# Mutating an antibody Fv against a DUF732 domain-containing protein

The target was a DUF732 domain-containing protein from Geodermatophilus sabuli: MPIPAPGQTEAEARDEAYLRILAQRPNLSTDATRLFDLADVTCRGFVTGGTGEDVAADLLDRGLSGADASFVAALATYAYCPLFFEDVVYL

The starting Fv, numbered sequentially along each chain, was: VH: EVQLQQSGTVLARPGTSVKMSCKASGYTFTSYLIHWVKQRPGQGLEWIGSINPKNGKTNYKQKFKGKAKLTAVTSASTAYMEVNSLTNEDSAVYYCTRDLTLDGVDYWGQGTLVTVSA VL: DIQMTQTTSSLSASLGDRVTIGCRASQDVINFLNWYQQKPDGAVRLLIYYASLLASGVPSRFSGSGSGTHFSLTISNLEQEDIGTYFCHQLFRGPQTFGSGTKLEIK

The two are predicted to dock like this:
């Protein structure tokens, strides 16, 4: 349950939820820095004018399976760059 | 405090159009999608579409393409929906919502009632 | 489009009861599944997001479970204010779609 704990910001609760959800996928890295980098790749890809296809390709190039790339793109946009969530899910 | 304030009740004639508003406050308007949801009396919720207020890009459920038009005016932090060629089937409450994200915070407008009658 | 099915359209329960409301998706929604409560006056409130995460300000007697295509909302220790209609909602595949709703009445 990602209600902010006392002294926890909404951003900290979001980051915790992001990592906890991704930890349940067996083929993804368990390194938090790596997982946040995947979110940054995703969101910066859209911010710089990339398409959902461009972002998917970048994630595949970083070693993700097709299924994991789709999941990471959906979760990262949902968490960190929500303006682009529909660019992922309307692929 | 985030608020989505919607325009008031509309009584309309068949064949006309209605344009309703959703004014956002308390957050950066251009950072989140605005969604629109329809609910006919005694019925469930139906997603109409969304708008990206930063660039104006829209997505629509197929049945609403050409029926509903979503726009946004960033200087006024306001999203609009126009519904054309009104029929009795358009009589409903229309909600605007801000895009929900992983932080679990819910934002819905209070709804705009549209009644279409001859 | 992904169809969201709530086979129970209404149920009646007593104060203090535990109820479970089901929702099925026609395709895998990978837990991008929300639960909403609509009060009798029409007000809509998020209860659960991402299948099992409790929304801000929602009492812990609400919980969500399930994954893939089968999801449940559980309400423990029913209270009078829980009267309303409960909708599931998927946002993984456009267009977003809602279940038809389950109306909860308290005897």
């Amino acid at each position: 349950m990602p209600i902010p704990a006392p002294g926890q910001t909404e951003a900290e609760a979001r980051d915790e939820a992001y990592l906890r959800i991704l930890a349940q996928r067996p083929n993804l890295s368990t390194d938090a820095t790596r997982l946040f980098d995947l979110a940054d790749v995703t969101c910066r890809g859209f911010v710089t004018g990339g398409t959902g296809e461009d972002v998917a390709a970048d994630l595949l190039d970083r070693g993700l399976s097709g299924a994991d790339a789709s999941f990471v793109a959906a979760l990262a946009t949902y968490a960190y760059c929500p303006l682009f969530f529909e660019d992922v899910v309307y692929l | 405090e985030v608020q989505l304030q919607q325009s008031g009740t509309v009584l309309a004639r068949p064949g006309t159009s209605v344009k309703m508003s959703c004014k956002a406050s308390g957050y950066t308007f251009t950072s989140y999608l605005i969604h629109w949801v329809k609910q006919r009396p005694g019925q469930g919720l139906e997603w109409i579409g969304s708008i990206n207020p930063k660039n104006g890009k829209t997505n629509y459920k197929q049945k609403f393409k050409g029926k509903a038009k979503l726009t946004a005016v960033t200087s006024a932090s306001t999203a609009y929906m126009e519904v054309n060629s009104l029929t009795n089937e358009d009589s409903a409450v229309y909600y605007c919502t801000r895009d929900l994200t992983l932080d679990g915070v819910d934002y819905w407008g209070q709804g705009t009632l549209v009644t279409v009658s001859a | 489009d992904i169809q969201m099915t709530q086979t129970t359209s209404s149920l009646s329960a007593s104060l203090g009861d535990r109820v479970t409301i089901g929702c099925r998706a026609s395709q895998d929604v990978i837990n991008f599944l929300n639960w909403y409560q609509q009060k009798p006056d029409g007000a809509v409130r998020l209860l659960i997001y991402y299948a099992s995460l409790l929304a801000s300000g929602v009492p812990s007697r609400f919980s969500g479970s399930g994954s893939g295509t089968h999801f449940s909302l559980t309400i423990s220790n029913l209270e009078q204010e829980d009267i309303g209609t409960y909708f599931c909602h998927q946002l993984f595949r456009g267009p977003q779609t809602f279940g038809s709703g389950t109306k909860l009445e308290i005897k």

All structures and changes in binding described here came from prediction, not experiment.

## Round 1: VH L33V/H35R/N59L and VL F32W

VH L33 packed against target L83 and E86, while VH H35 grazed E86. VH N59 hydrogen-bonded to E86 and touched Y90, and VL F32 lay against target A74, L75, Y78 and F85. Predicted affinity decreased sharply. No reliable pose emerged to explain why, and the starting Fv remained the working design.

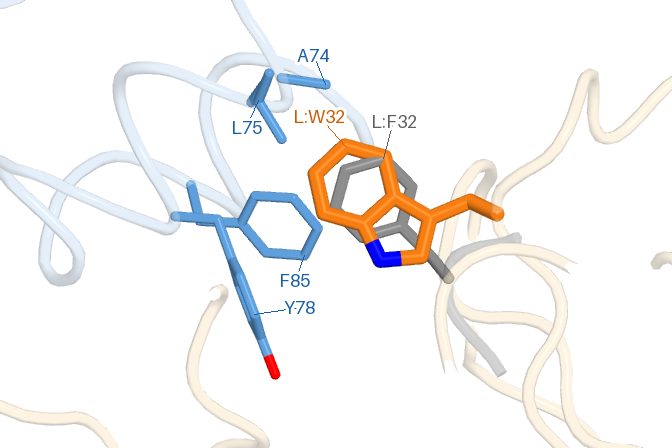
VL F32W with target A74, L75, Y78 and F85, showing the old side chain in gray, the new in orange and the target in blue. The close-ups each come from a single predicted structure, whose polar contacts are dashed; the text follows the consensus of the predictions, so the two can differ.

## Round 2: VH L33N/G104A

VH L33 offered target L83 and E86 only hydrocarbon, and VH G104 had no lasting contact. The variant was expected to be a stronger binder and became the working design. VH N33 hydrogen-bonded to the backbone of target P82 and L83, while VH A104 reached target P2. Either the amide's match to the backbone or the added methyl group could have helped.

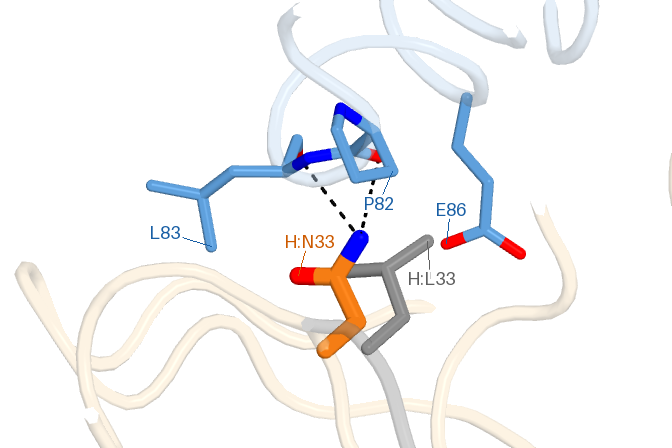
VH L33N beside target P82, L83 and E86.

## Round 3: VH L102S and VL G94K

VH L102 nestled among target A17, Y18, I21, Y78 and A79, sharing a backbone hydrogen bond with Y78. VL G94 brushed target V89 and Y90. The pair was expected to reduce affinity greatly and was discarded. VL K94 bonded to the target E86 backbone, but the pose shifted and VH S102 left the hydrophobic pocket, probably too small and polar to hold it.

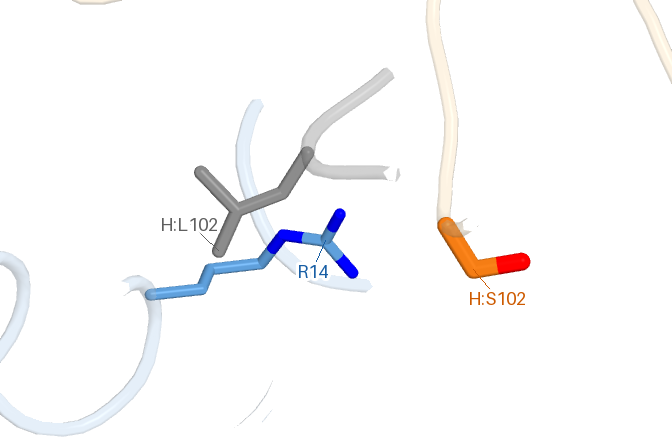
VH L102S near target R14, with the earlier binder superimposed on the variant's pose.

## Round 4: VH S31T/L102S and VL L54S/G94S

VH L102 filled its pocket, and VL L54 rested on target I3. VH S31 skimmed target P82 and L83, as VL G94 did V89 and Y90. A much weaker binder was predicted, without a dependable pose, and it was dropped. Losing both leucines' nonpolar contacts was a plausible cause.

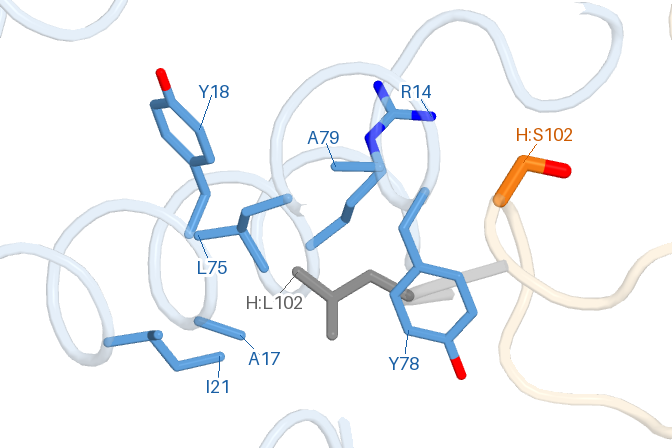
VH L102S, placed in the earlier pose, with target R14, A17, Y18, I21, L75, Y78 and A79.

## Round 5: VH N33M/L100G and VL L53N/G94R

VH N33 held the backbone of target P82 and L83, and VL L53 packed against target P2. VH L100 and VL G94 only grazed target Y78 and V89/Y90, respectively. Predicted affinity fell steeply, so the working design stood. In a shifted pose, VL R94 met target E86 and VL N53 lost P2. VH M33 still touched target L83 but lacked the amide's hydrogen bonds, a possible source of the loss.

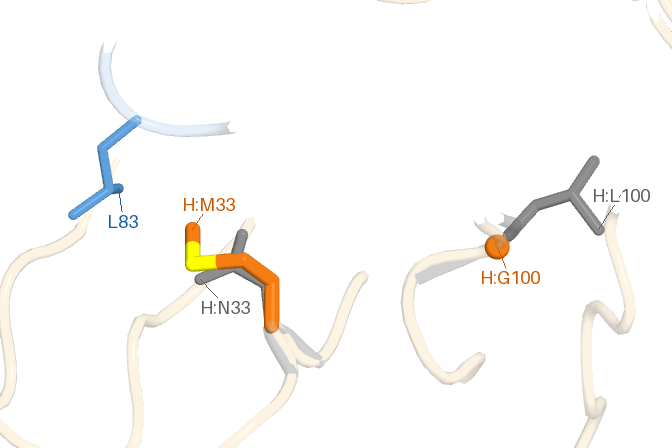
VH N33M/L100G with target L83, the earlier binder superimposed on the variant's pose.

## Round 6: VH N55K/L102R

VH N55 had no persistent partner, whereas VH L102 sat between target Y18 and Y78. These mutations were expected to reduce affinity severely and were rejected. No trustworthy pose formed; a long, charged arginine probably suited the nonpolar pocket poorly.

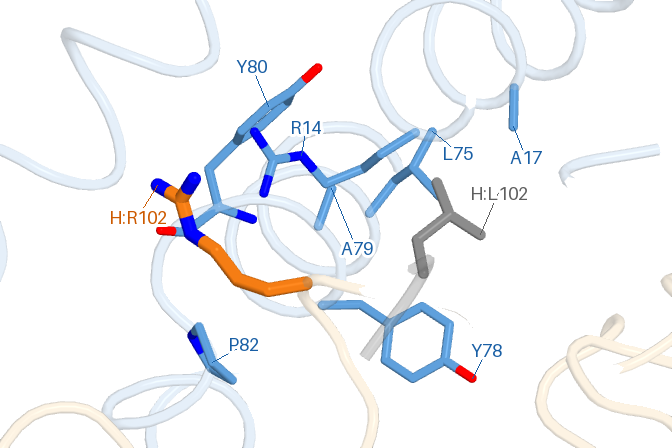
VH L102R, placed in the earlier pose, with target R14, A17, L75, Y78, A79, Y80 and P82.

## Round 7: VL R93L/G94R

Both VL R93 and VL G94 lightly touched target V89, and the glycine also brushed Y90. Predicted affinity increased, and both mutations were kept. VL L93 packed against target Y90, while VL R94 lay along target E86 and hydrogen-bonded to its backbone. Moving the positive charge beside this acidic residue may have outweighed a lost bond between VH N33 and target P82.

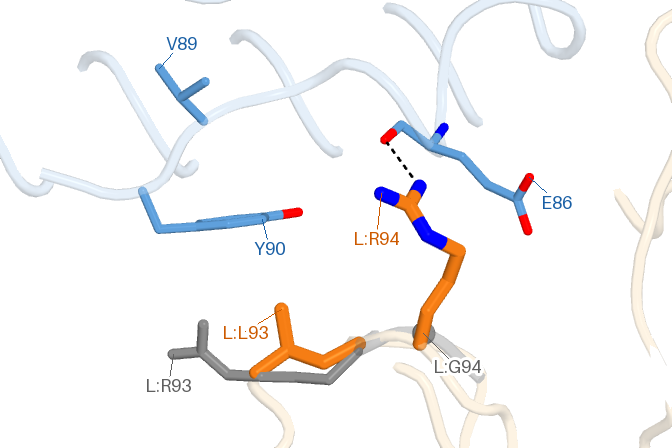
VL R93L/G94R with target E86, V89 and Y90.

## Round 8: VH N59F and VL L53P/L54D/S56Q

VH N59 hydrogen-bonded to target E86. VL L53 and L54 covered target M1 and I3, and VL S56 grazed M1. The variant was expected to be a weaker binder and was set aside. VH F59 and VL P53 made no lasting contact, and VL D54 and Q56 scarcely reached target I3. Losing both a hydrogen bond and nonpolar packing likely contributed.

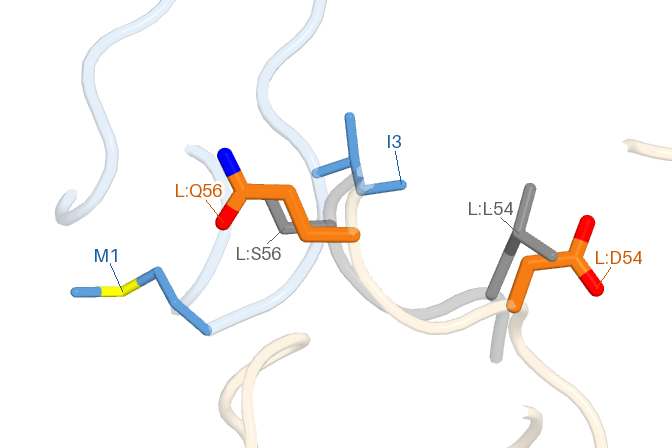
VL L54D/S56Q beside target M1 and I3.

## Round 9: VH L100G and VL S52D/F92S/Q96H

VL F92 packed against target Y90, while VL S52 had no steady partner. VH L100 and VL Q96 just reached target Y78 and E86, respectively. Together the mutations were expected to enhance affinity, and all entered the working design. VL H96 hydrogen-bonded to target E86, and the VL S92 backbone to target Y90; VH G100 and VL D52 made only glancing contact. The new bonds may explain the gain, although VH S50 and N59 lost theirs to target E86.

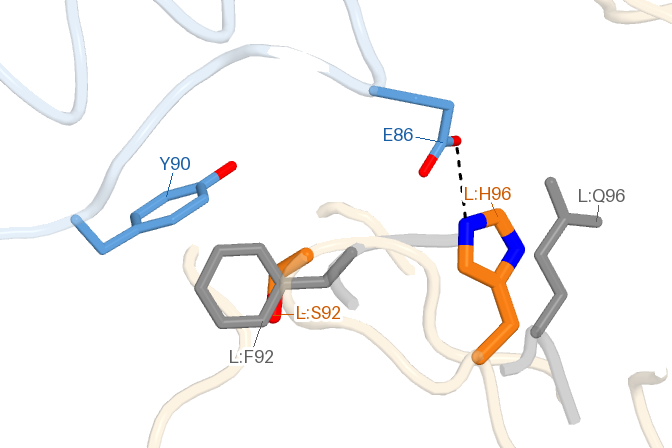
VL F92S/Q96H with target E86 and Y90.

## Round 10: VH L102T and VL F32G

VH L102 contacted target R14, A17, Y18, Y78 and A79, and VL F32 covered target A74, Y78 and F85. Predicted affinity dropped heavily, and neither mutation was retained. There was no reliable pose, but shrinking both side chains presumably removed much of the packing around target Y78.

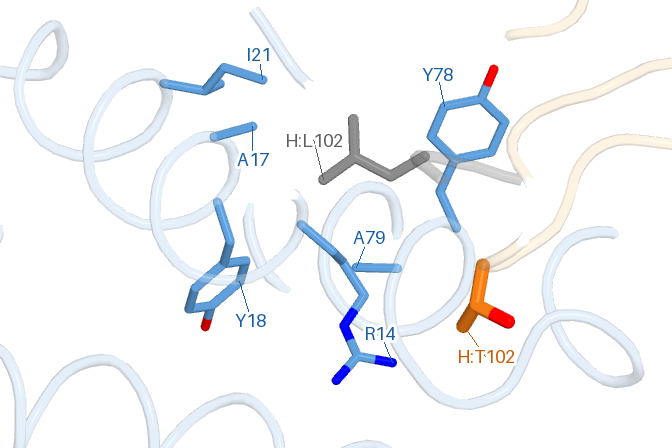
VH L102T, placed in the earlier pose, with target R14, A17, Y18, I21, Y78 and A79.

## Round 11: VH N59D and VL F32W

VH N59 now only skimmed target E86 and D87, while VL F32 occupied the patch around target F85. This variant was expected to be a far weaker binder and was abandoned. VL W32 kept the patch and added target L75, whereas VH D59 touched nothing steadily. Charge repulsion or tryptophan's bulk could have been responsible.

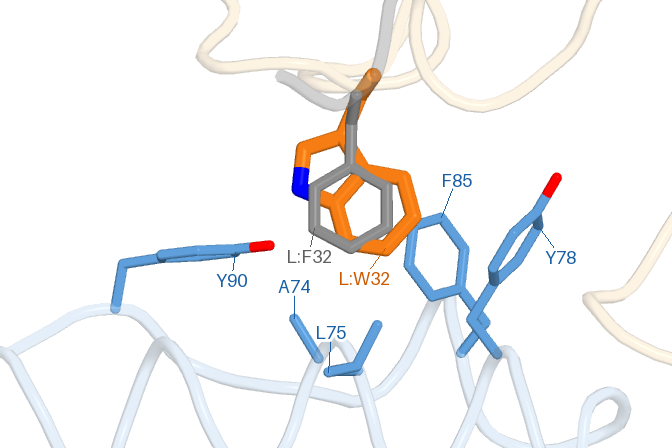
VL F32W with target A74, L75, Y78, F85 and Y90.

## Round 12: VL Y49W/R94N

VL Y49 packed against target P2 and Y78. VL R94 engaged target E86 through packing, a backbone hydrogen bond and a salt bridge. A large decrease in predicted affinity left the working design unchanged. VL W49 gained target M1, but VL L53 lost M1 and P2. VL N94 hydrogen-bonded to target E86 without pairing its charge, probably a poor exchange.

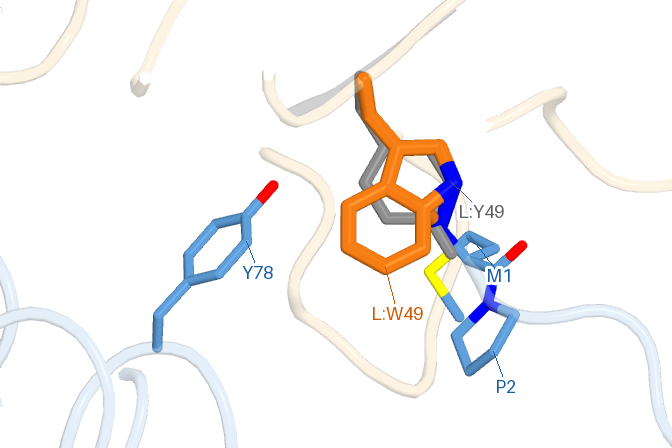
VL Y49W with target M1, P2 and Y78.

## Round 13: VL N34F/L93Y

VL N34 barely reached target Y78, and VL L93 rested on target Y90. The mutations were expected to reduce affinity and were not kept. Each new ring packed against the corresponding tyrosine, yet VL Y49 lost target Y78 and VL L53 lost M1 and P2. The added bulk may have displaced existing contacts.

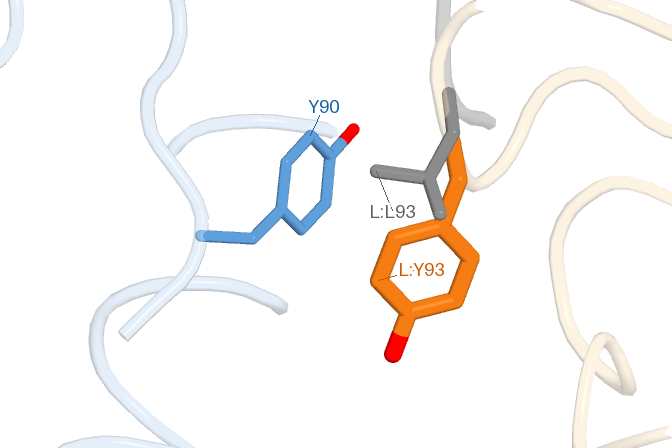
VL L93Y beside target Y90.

## Round 14: VH G100E and VL D52L

VH G100 grazed target Y78, and VL D52 grazed target M1. Predicted affinity was much lower, and the variant was discarded. VH E100 packed against target Y78, while VL L52 found no partner. Placing a carboxylate against an aromatic ring may have been costly, though the contacts did not settle this.

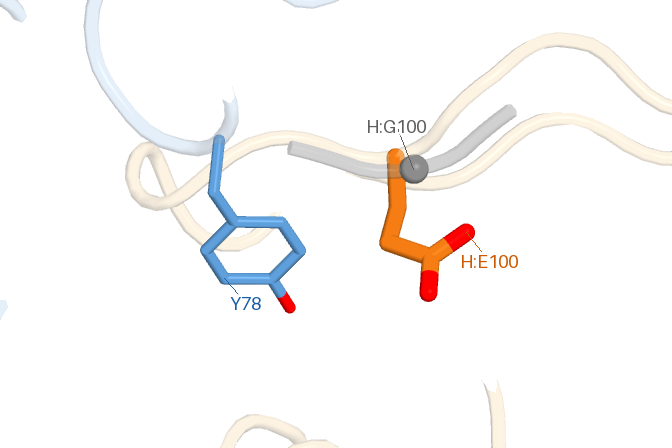
VH G100E beside target Y78.

## Round 15: VL L53N/L93R

VL L53 lay against target M1 and P2, and VL L93 against target Y90. Predicted affinity was essentially unchanged, and the working design stayed. VL N53 retained target P2 and VL R93 retained Y90. Both positions appeared tolerant, suggesting that VL G94R had mattered more in round 7.

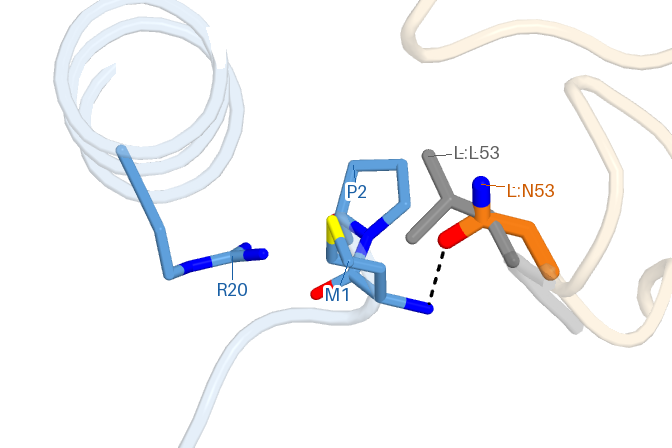
VL L53N with target M1, P2 and R20.

## Round 16: VH T101I and VL R94S

VH T101 packed against target P82, and VL R94 formed its salt bridge with target E86. The pair was expected to reduce affinity markedly and was rejected. VH I101 preserved the proline contact, but VL S94 lost touch with the target. As in round 12, the missing arginine was the likelier cause.

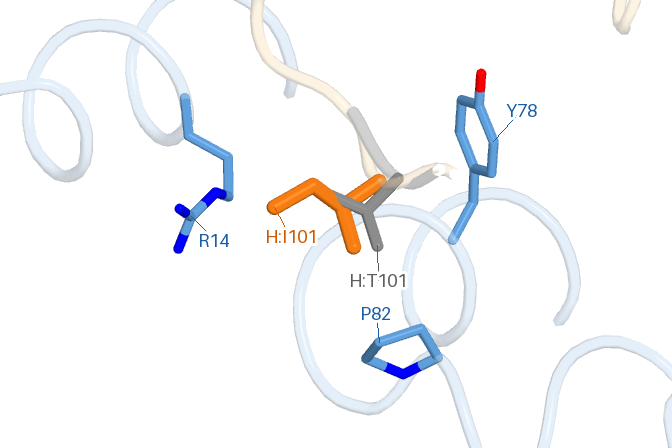
VH T101I with target R14, Y78 and P82.

## Round 17: VH S31D/L102E

VH S31 brushed target P82 and L83, while VH L102 filled the pocket beside target Y78. The variant was expected to be a much weaker binder and was dropped. The pose shifted, VH D31 barely met target L83, and VH E102 moved to target P82. The pocket probably could not accommodate a charge.

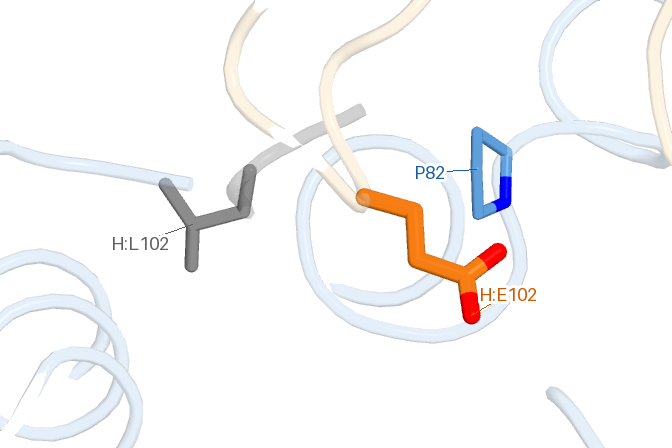
VH L102E with target P82, the earlier binder superimposed on the variant's pose.

## The final design

The best design, from round 9, carried VH L33N/L100G/G104A and VL S52D/F92S/R93L/G94R/Q96H. It had a confidently modelled interface and was expected to be a far stronger binder than the starting Fv.

Its sequence was: VH: EVQLQQSGTVLARPGTSVKMSCKASGYTFTSYNIHWVKQRPGQGLEWIGSINPKNGKTNYKQKFKGKAKLTAVTSASTAYMEVNSLTNEDSAVYYCTRDGTLDAVDYWGQGTLVTVSA VL: DIQMTQTTSSLSASLGDRVTIGCRASQDVINFLNWYQQKPDGAVRLLIYYADLLASGVPSRFSGSGSGTHFSLTISNLEQEDIGTYFCHQLSLRPHTFGSGTKLEIK

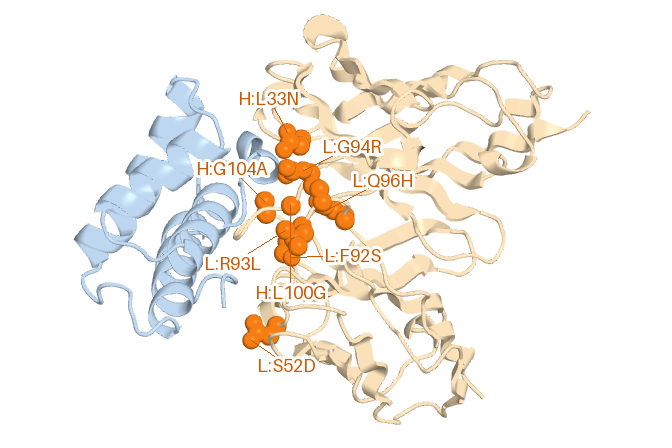
The final complex, with the target in pale blue, the binder in pale orange and the mutated side chains as orange spheres.

## What the target wants from a binder

The predictions favored nonpolar packing around target Y78: leucine at VH 102 in the pocket lined by target A17, Y18 and A79, and phenylalanine at VL 32 against target A74 and F85. VL Y49 and L54 covered target P2 and I3.

Elsewhere they favored polar partners: asparagine at VH 33 for the backbone of target P82 and L83, and arginine at VL 94, supported by VL H96, for target E86. VH K57 and D103 paired with target D87 and R14, though neither was varied.

They argued against small polar or charged residues at VH 102, removing VL R94, and enlarging VL 32, 34 or 49, since extra aromatic contact did not bring higher predicted affinity. Because mutations always came in groups, these preferences remained inferences, best supported at VH 102 and VL 94.